The target is a heme NO-binding domain-containing protein from Myxococcota.

Target sequence: MLGVVFTELVEMIEGELPAGEAEAVIQPGSLSRGGAYTALGRYPAEELVGIVQRLAAHSGQPLEHWLRAFGAHLLPRFMERWPALFEGVESAFDLLEGLEDRVHATVRRLYPQAELPRFEVRRDGDRELVLVYRSERAMADLARGLLEAAVAHWGEPMEIGEEDLSGGARTEVRFTLRSRSP

Starting nanobody, numbered sequentially along the chain: QVQLVESGGGLVQAGGSLKVSCAASGRTISLYSLAWFRQAPGKEREFVSGISFLGRTYYADSVKGRFTISRDNTKNTVSLQMDSLKPEDTAVYYCAASLGSSRRIESESEYNYWGQGTQVTVSS

The two are predicted to dock like this:
Amino acid sequence: MLGVVFTELVEMIEGELPAGEAEAVIQPGSLSRGGAYTALGRYPAEELVGIVQRLAAHSGQPLEHWLRAFGAHLLPRFMERWPALFEGVESAFDLLEGLEDRVHATVRRLYPQAELPRFEVRRDGDRELVLVYRSERAMADLARGLLEAAVAHWGEPMEIGEEDLSGGARTEVRFTLRSRSP
Amino acid sequence: QVQLVESGGGLVQAGGSLKVSCAASGRTISLYSLAWFRQAPGKEREFVSGISFLGRTYYADSVKGRFTISRDNTKNTVSLQMDSLKPEDTAVYYCAASLGSSRRIESESEYNYWGQGTQVTVSS
Repeated sequence: MLGVVFTELVEMIEGELPAGEAEAVIQPGSLSRGGAYTALGRYPAEELVGIVQRLAAHSGQPLEHWLRAFGAHLLPRFMERWPALFEGVESAFDLLEGLEDRVHATVRRLYPQAELPRFEVRRDGDRELVLVYRSERAMADLARGLLEAAVAHWGEPMEIGEEDLSGGARTEVRFTLRSRSP
Repeated sequence: QVQLVESGGGLVQAGGSLKVSCAASGRTISLYSLAWFRQAPGKEREFVSGISFLGRTYYADSVKGRFTISRDNTKNTVSLQMDSLKPEDTAVYYCAASLGSSRRIESESEYNYWGQGTQVTVSS
């Protein structure tokens, strides 16, 4: 997983918790990295989930709440960091349709060893988009948060449906985005 | 895009109370950090109070103990209860919103969405 995801999670937690509590959530005892996260580093996805699990325990809110909240945090931060990737994007559908061809290809060029989630996207005009998200780590709640933030950013009246295609494991999730506009 | 509309402003005597509210239209605010700023005539806009999308509340020193920020995700509103009002609290009060966490809740540059403001006037 790209180190920038970890640095953004640390920034979110440090902005929301007092310093001592934030440190306890982020760095409990011995960590495998031996220091702070860097944006150019690579770290196991399990380490990200571990931080969010500790945040969930600290707050009394479930893991899926925080993964979804973190997904919503990430989108505006990616827009600030990589504005060229979003140039000419005028809707959530435009963004999602271009994920594999433009966004992931560009990220792989900048970060050749990046591990990126796999999507299949199918768009039916401006009324419906279907996105199938596949992940080894069941990060569907983070993906949901990113989708919600995209819809909110472009101000589109959308319904987001989801269906777990993996029998409860959430390793393959179908998101259906439907416009509520006539 | 979030549209914010403030309400509840008005004229109140010093020592009185007033509640201003901010309604978001078209979107749920549950993913947003929200803040109140105010601007008195001839002064720069200043932070009053904030509430993160995670529920943490913040107050400027000048209003601590007198003002209470709250959010209601069911009604899609953020409110500011203002007690023990002083003439120096007279200002236009603006609601502001940022998607996700605000890195600096007190900085107006961190907020992407703003209401038109509501006038609060505290007479002596």

Every structure and outcome here comes from computation, so no statement about binding reflects a measurement.

The first variant pairs L31F in the binder's CDR1 with L99V in CDR3, and is expected to enhance affinity greatly. L31 touched only target E148, whereas F31 also lies against A72, A149 and A152, whose small side chains plausibly leave room for a ring. As the pose shifts, position 99 moves from target A149 to P76, R77 and E80, and binder R103 leaves the like-charged target R77. Both mutations carry forward into the current lead.

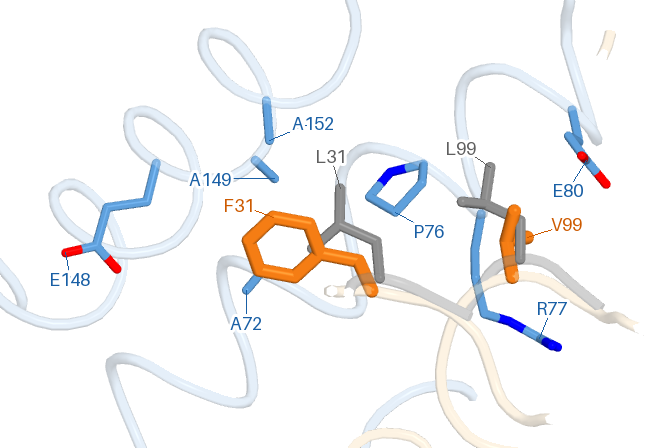
L99V and L31F near target A72, P76, R77, E80, E148, A149 and A152, with the old binder laid onto the new pose, old side chains gray, new ones orange and target residues blue. Here and below, any dashes link polar atoms that lie close in one sampled model; the description keeps to bonds found in a majority of the models.

V99Y with R103H, both in CDR3, is expected to reduce affinity sharply. No reliable pose emerges. Tyrosine may crowd valine's site beside target P76, and a mostly neutral histidine would hardly replace R103's salt bridges to target E11 and E14.

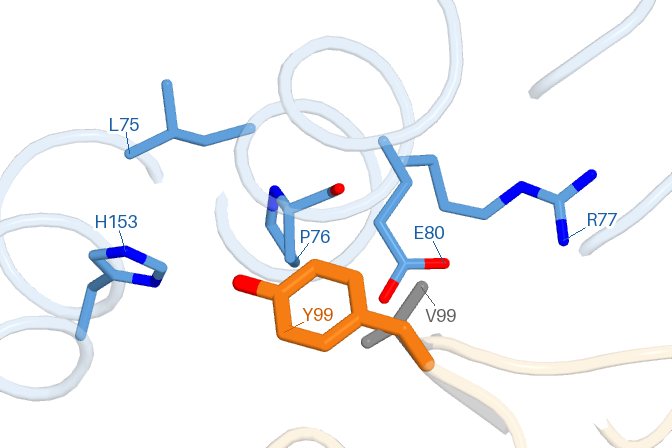
V99Y overlaid on the lead's pose, near target P76, R77, E80 and H153.

Combining R27H in CDR1 with Y113M in CDR3 is expected to reduce affinity greatly. Position 27 trades target H153 for V151, and methionine cannot keep Y113's hydrogen bond to target E80. The binder resettles, gaining contacts elsewhere but drawing its F31 away from target A149 and A152.

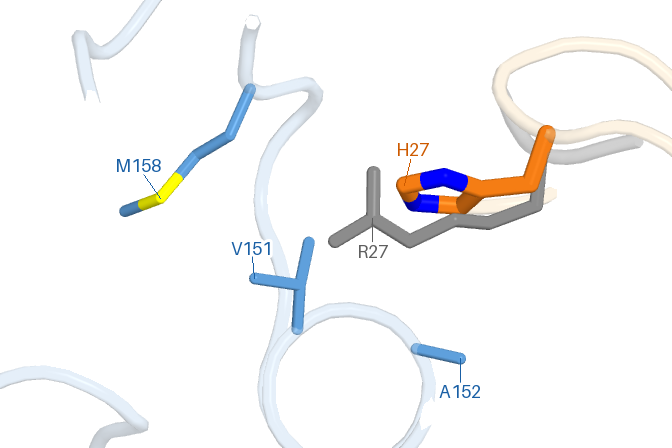
R27H near target V151, A152 and M158, with the old binder laid onto the new pose.

For F31Y together with F53A in CDR2, a large drop in affinity is expected. Y31 keeps the ring's alanine contacts but loses target E148. A53 gives up packing against target A69, A72 and H73 and only grazes E16, probably leaving that helical surface uncovered.

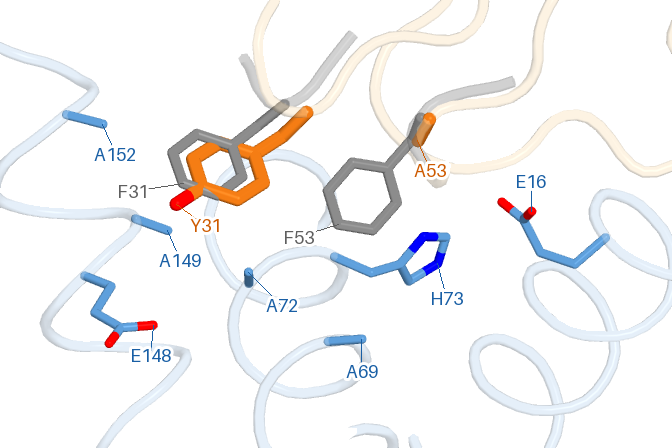
F31Y and F53A with target E16, A69, A72, H73, E148, A149 and A152.

The combination of Y32F, F53Y and Y58H is expected to enhance affinity. Y53 still rests on target A69 and H73, and although it loses A72, its hydroxyl allows a hydrogen bond to the A69 backbone. That bond is a plausible source of the gain, though no variant isolates it. Position 32 has no stable target contact before or after, and H58 gives up Y58's hydrogen bond to the target G15 backbone. All three mutations join the current lead.

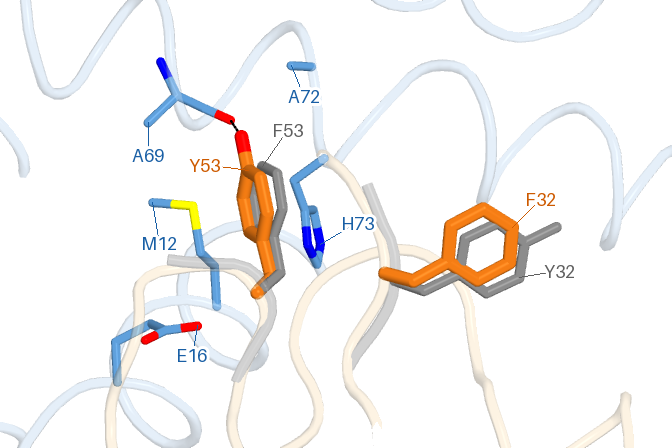
F53Y and Y32F with target M12, E16, A69, A72 and H73.

S52T in CDR2 plus V99F is expected to reduce affinity markedly. The model cannot place this variant with confidence. In the lead, S52 hydrogen-bonds to target E16 and V99 makes a backbone hydrogen bond with target R77, so extra bulk could disturb either.

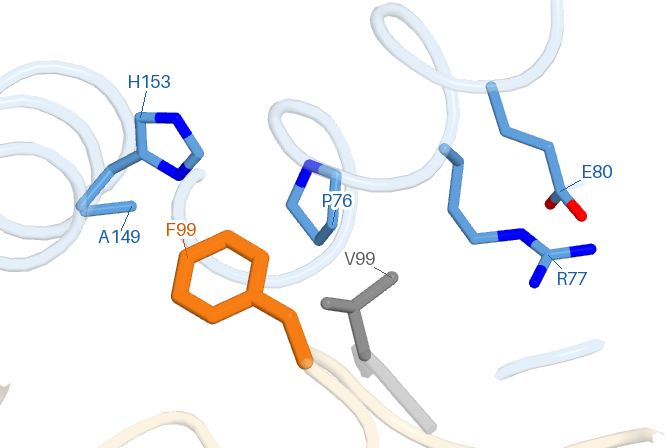
V99F near target P76, R77, E80, A149 and H153.

Pairing F31G with V99Y is expected to lower affinity steeply. The pose is uncertain, but glycine offers nothing to cover the target's alanine patch. Position 99 again carries a ring, consistent with a site that prefers a compact side chain.

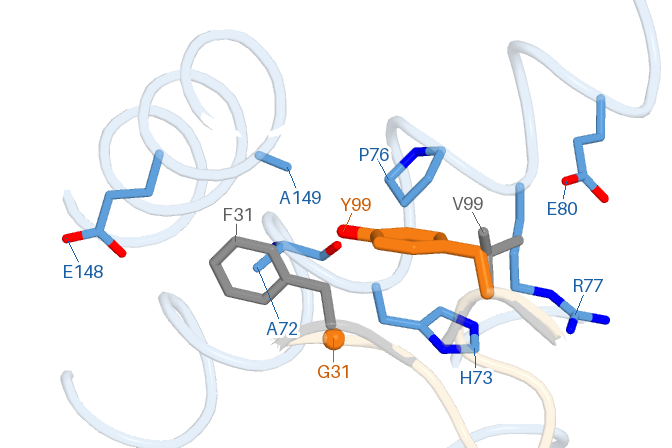
V99Y and F31G overlaid on the lead's pose, near target A72, P76, R77, E80 and A149.

A large reduction in affinity is expected from R27K with Y53K. No dependable pose is found. Lysine retains R27's charge but may not reproduce its hydrogen bond and packing with target H153, and at position 53 it lacks the flat ring that covered target A69 and H73.

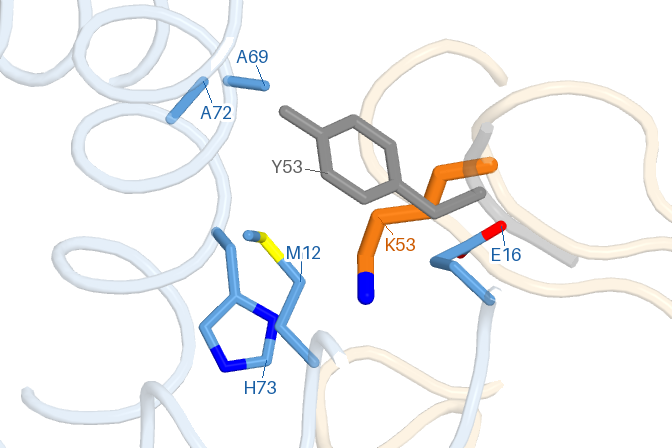
Y53K overlaid on the lead's pose, near target M12, E16, A69, A72 and H73.

F31I, Y53E and N112H together are expected to reduce affinity greatly. With the pose unresolved, the cause is open. Both interface rings are gone, E53 could bring negative charge near target E16, and N112's hydrogen bond from CDR3 to target E80 is at risk.

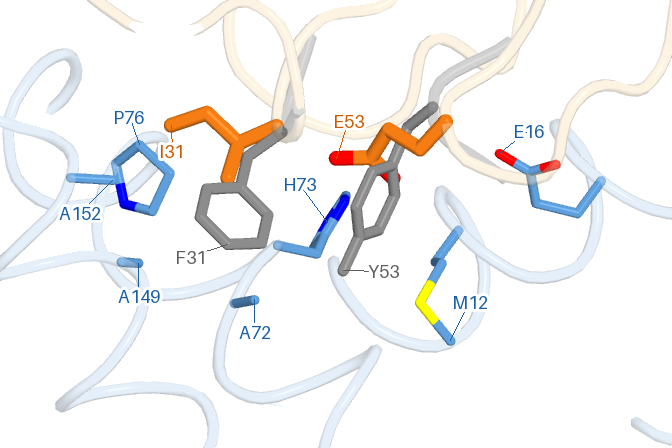
F31I and Y53E overlaid on the lead's pose, near target E16, A72, H73, A149 and A152.

With F31W, S52G and G55R, affinity is expected to fall substantially. The binder has no convincing placement. Tryptophan may be too large for the alanine patch, G52 lacks the hydroxyl that bonded to target E16, and arginine replaces a CDR2 glycine that only brushed that glutamate.

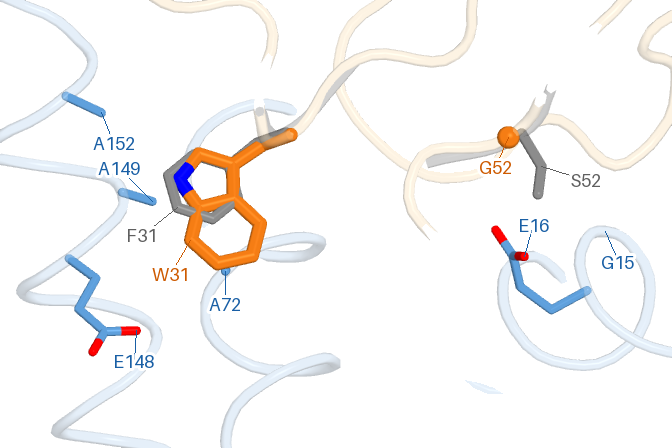
F31W and S52G overlaid on the lead's pose, near target G15, E16, A72, A149 and A152.

The variant carrying R27Q, E110Y and N112Q is expected to reduce affinity. Q27 keeps the hydrogen bond to target H153 but loses the packing. Y110 removes a negative charge near target E11, yet Q112 and binder Y113 both lose their hydrogen bonds to target E80, and these losses seem to outweigh any relief.

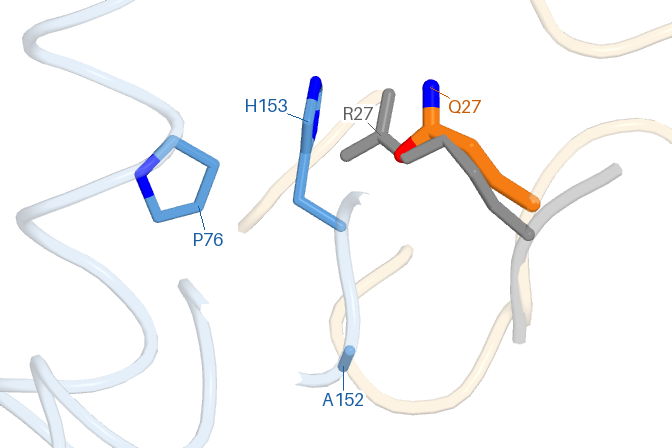
R27Q beside target P76, A152 and H153.

F31V, L54H and E110G are jointly expected to reduce affinity sharply. The modelled pose is unreliable. Valine probably spans less of the alanine patch than F31, and polar histidine may suit target W66 and A69 less well than L54 in CDR2 does.

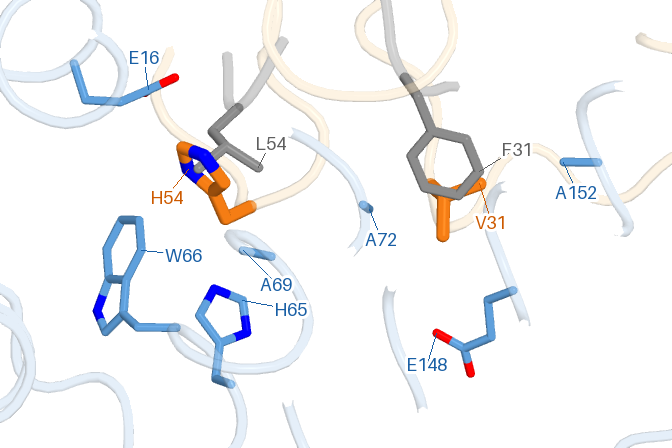
L54H and F31V with target E16, W66, A69, A72, E148 and A152.

Lower affinity is expected for T28D, R103N and N112D combined. D28 in CDR1 almost loses the contact T28 made with target A152. N103 still touches target E11 and E14 and hydrogen-bonds to E14, but cannot form salt bridges. D112 turns a hydrogen bond with target E80 into a meeting of like charges, so added acidity seems a poor match here.

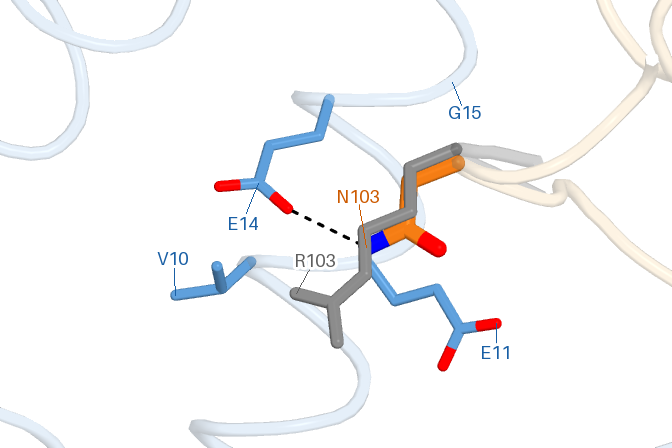
R103N beside target V10, E11, E14 and G15.

G55S, G100R and E110D in combination are expected to weaken affinity greatly. No trustworthy pose results, and the lead's sparse contacts at these positions explain little. Arginine at 100 could be repelled by nearby target R77, or the loops may need their glycines' flexibility.

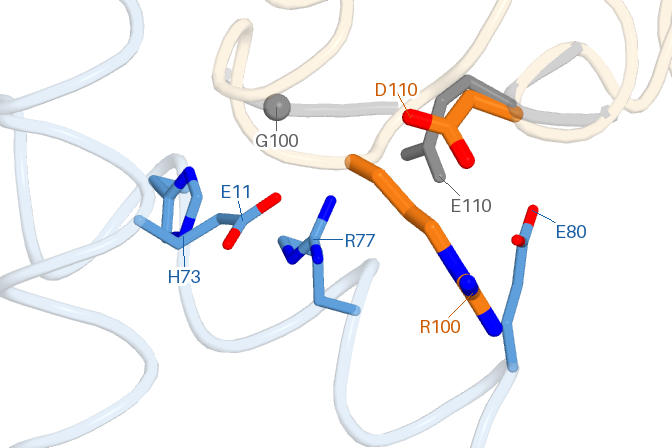
G100R and E110D overlaid on the lead's pose, near target E11, H73, R77 and E80.

Introducing F31S and R56G is expected to reduce affinity heavily. The pose is again in doubt. Serine is small and polar for the alanine patch, while glycine removes the CDR2 side chain that lay against target E16 and P18 and hydrogen-bonded to the L17 backbone.

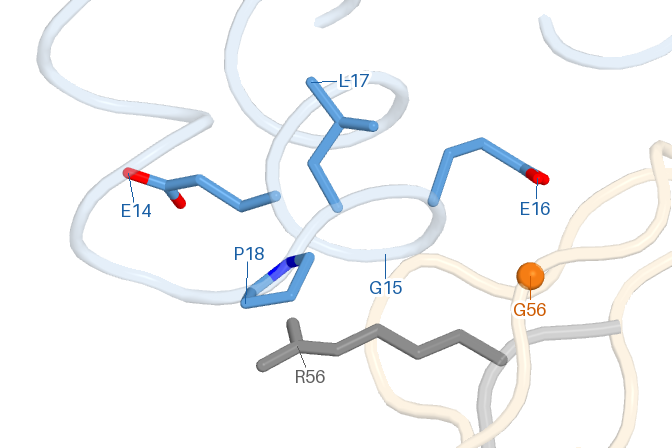
R56G near target E14, G15, E16, L17 and P18.

For R27L, F31G and N112Q, the expected result is much lower affinity. The complex cannot be modelled confidently. Leucine's side chain cannot hydrogen-bond to target H153, G31 has no ring, and Q112 already sat poorly against target E80 in an earlier variant.

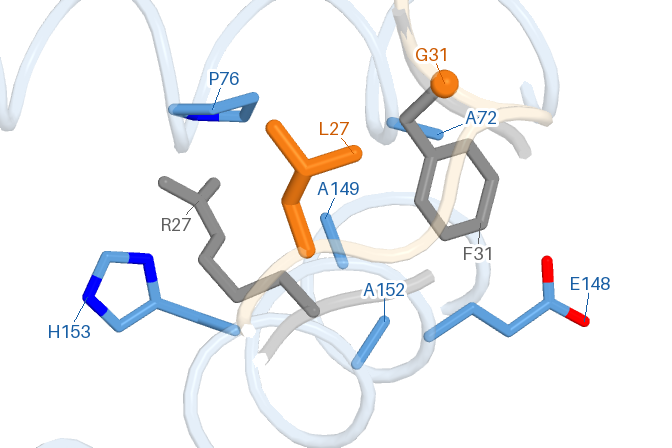
F31G and R27L overlaid on the lead's pose, near target A72, E148, A149, A152 and H153.

L54F with R103S is expected to reduce affinity greatly. F54 keeps leucine's packing partners and adds target M12, but loses the backbone hydrogen bond to E16. Binder F31 and Y53 lose packing on target E148 and A69 respectively, suggesting that the larger ring displaces its neighbours. S103 hydrogen-bonds to target E11 but forfeits the salt bridges.

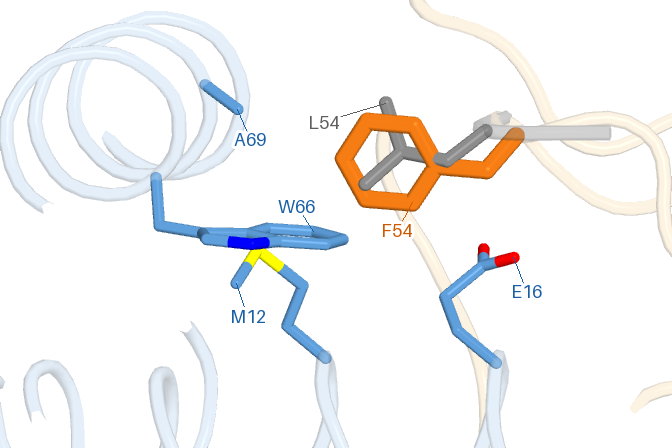
L54F among target M12, E16, W66 and A69.

R27N, L54N and R103N together are expected to reduce affinity severely. No pose is well supported. Asparagine is shorter than either arginine, lacks the charge that paired position 103 with target E11 and E14, and is a polar substitute for leucine beside target W66.

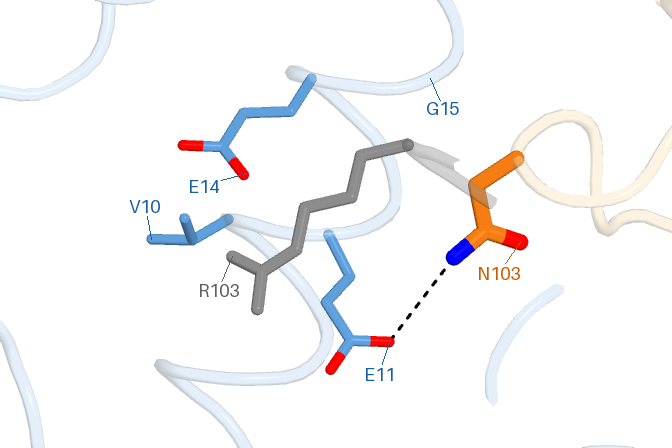
R103N near target V10, E11, E14 and G15.

The best design overall is the current lead, carrying L31F, Y32F, F53Y, Y58H and L99V. It has a confidently modelled interface and is expected to bind far more tightly than the starting nanobody.

Final sequence: QVQLVESGGGLVQAGGSLKVSCAASGRTISFFSLAWFRQAPGKEREFVSGISYLGRTHYADSVKGRFTISRDNTKNTVSLQMDSLKPEDTAVYYCAASVGSSRRIESESEYNYWGQGTQVTVSS

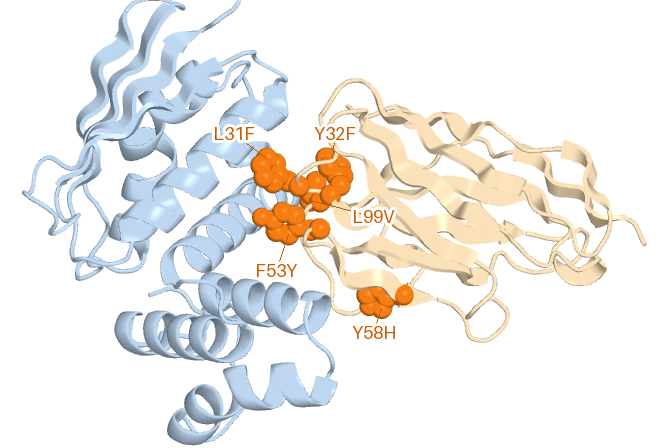
The final complex, with the target pale blue, the binder pale orange and side chains that differ from the start as orange spheres.

The predictions favor a binder that covers this target's small helical residues with well-fitted nonpolar groups: phenylalanine at 31 over target A72, A149 and A152, tyrosine at 53 against A69 and H73, leucine at 54 beside W66, and compact valine at 99 near P76.

Around these, they favor polar partners for the target's glutamates: R103 for E11 and E14, S52 and S101 for E16, and N112 and Y113 for E80. Binder R27 and R56 add hydrogen bonds and packing at target H153 and the L17–P18 loop, respectively.

They disfavor rings at 99, loss of the ring at 31 or 53, replacement of the interface arginines, and acidic side chains facing target glutamates. Since every variant combines mutations, these preferences are inferred from patterns rather than established one residue at a time.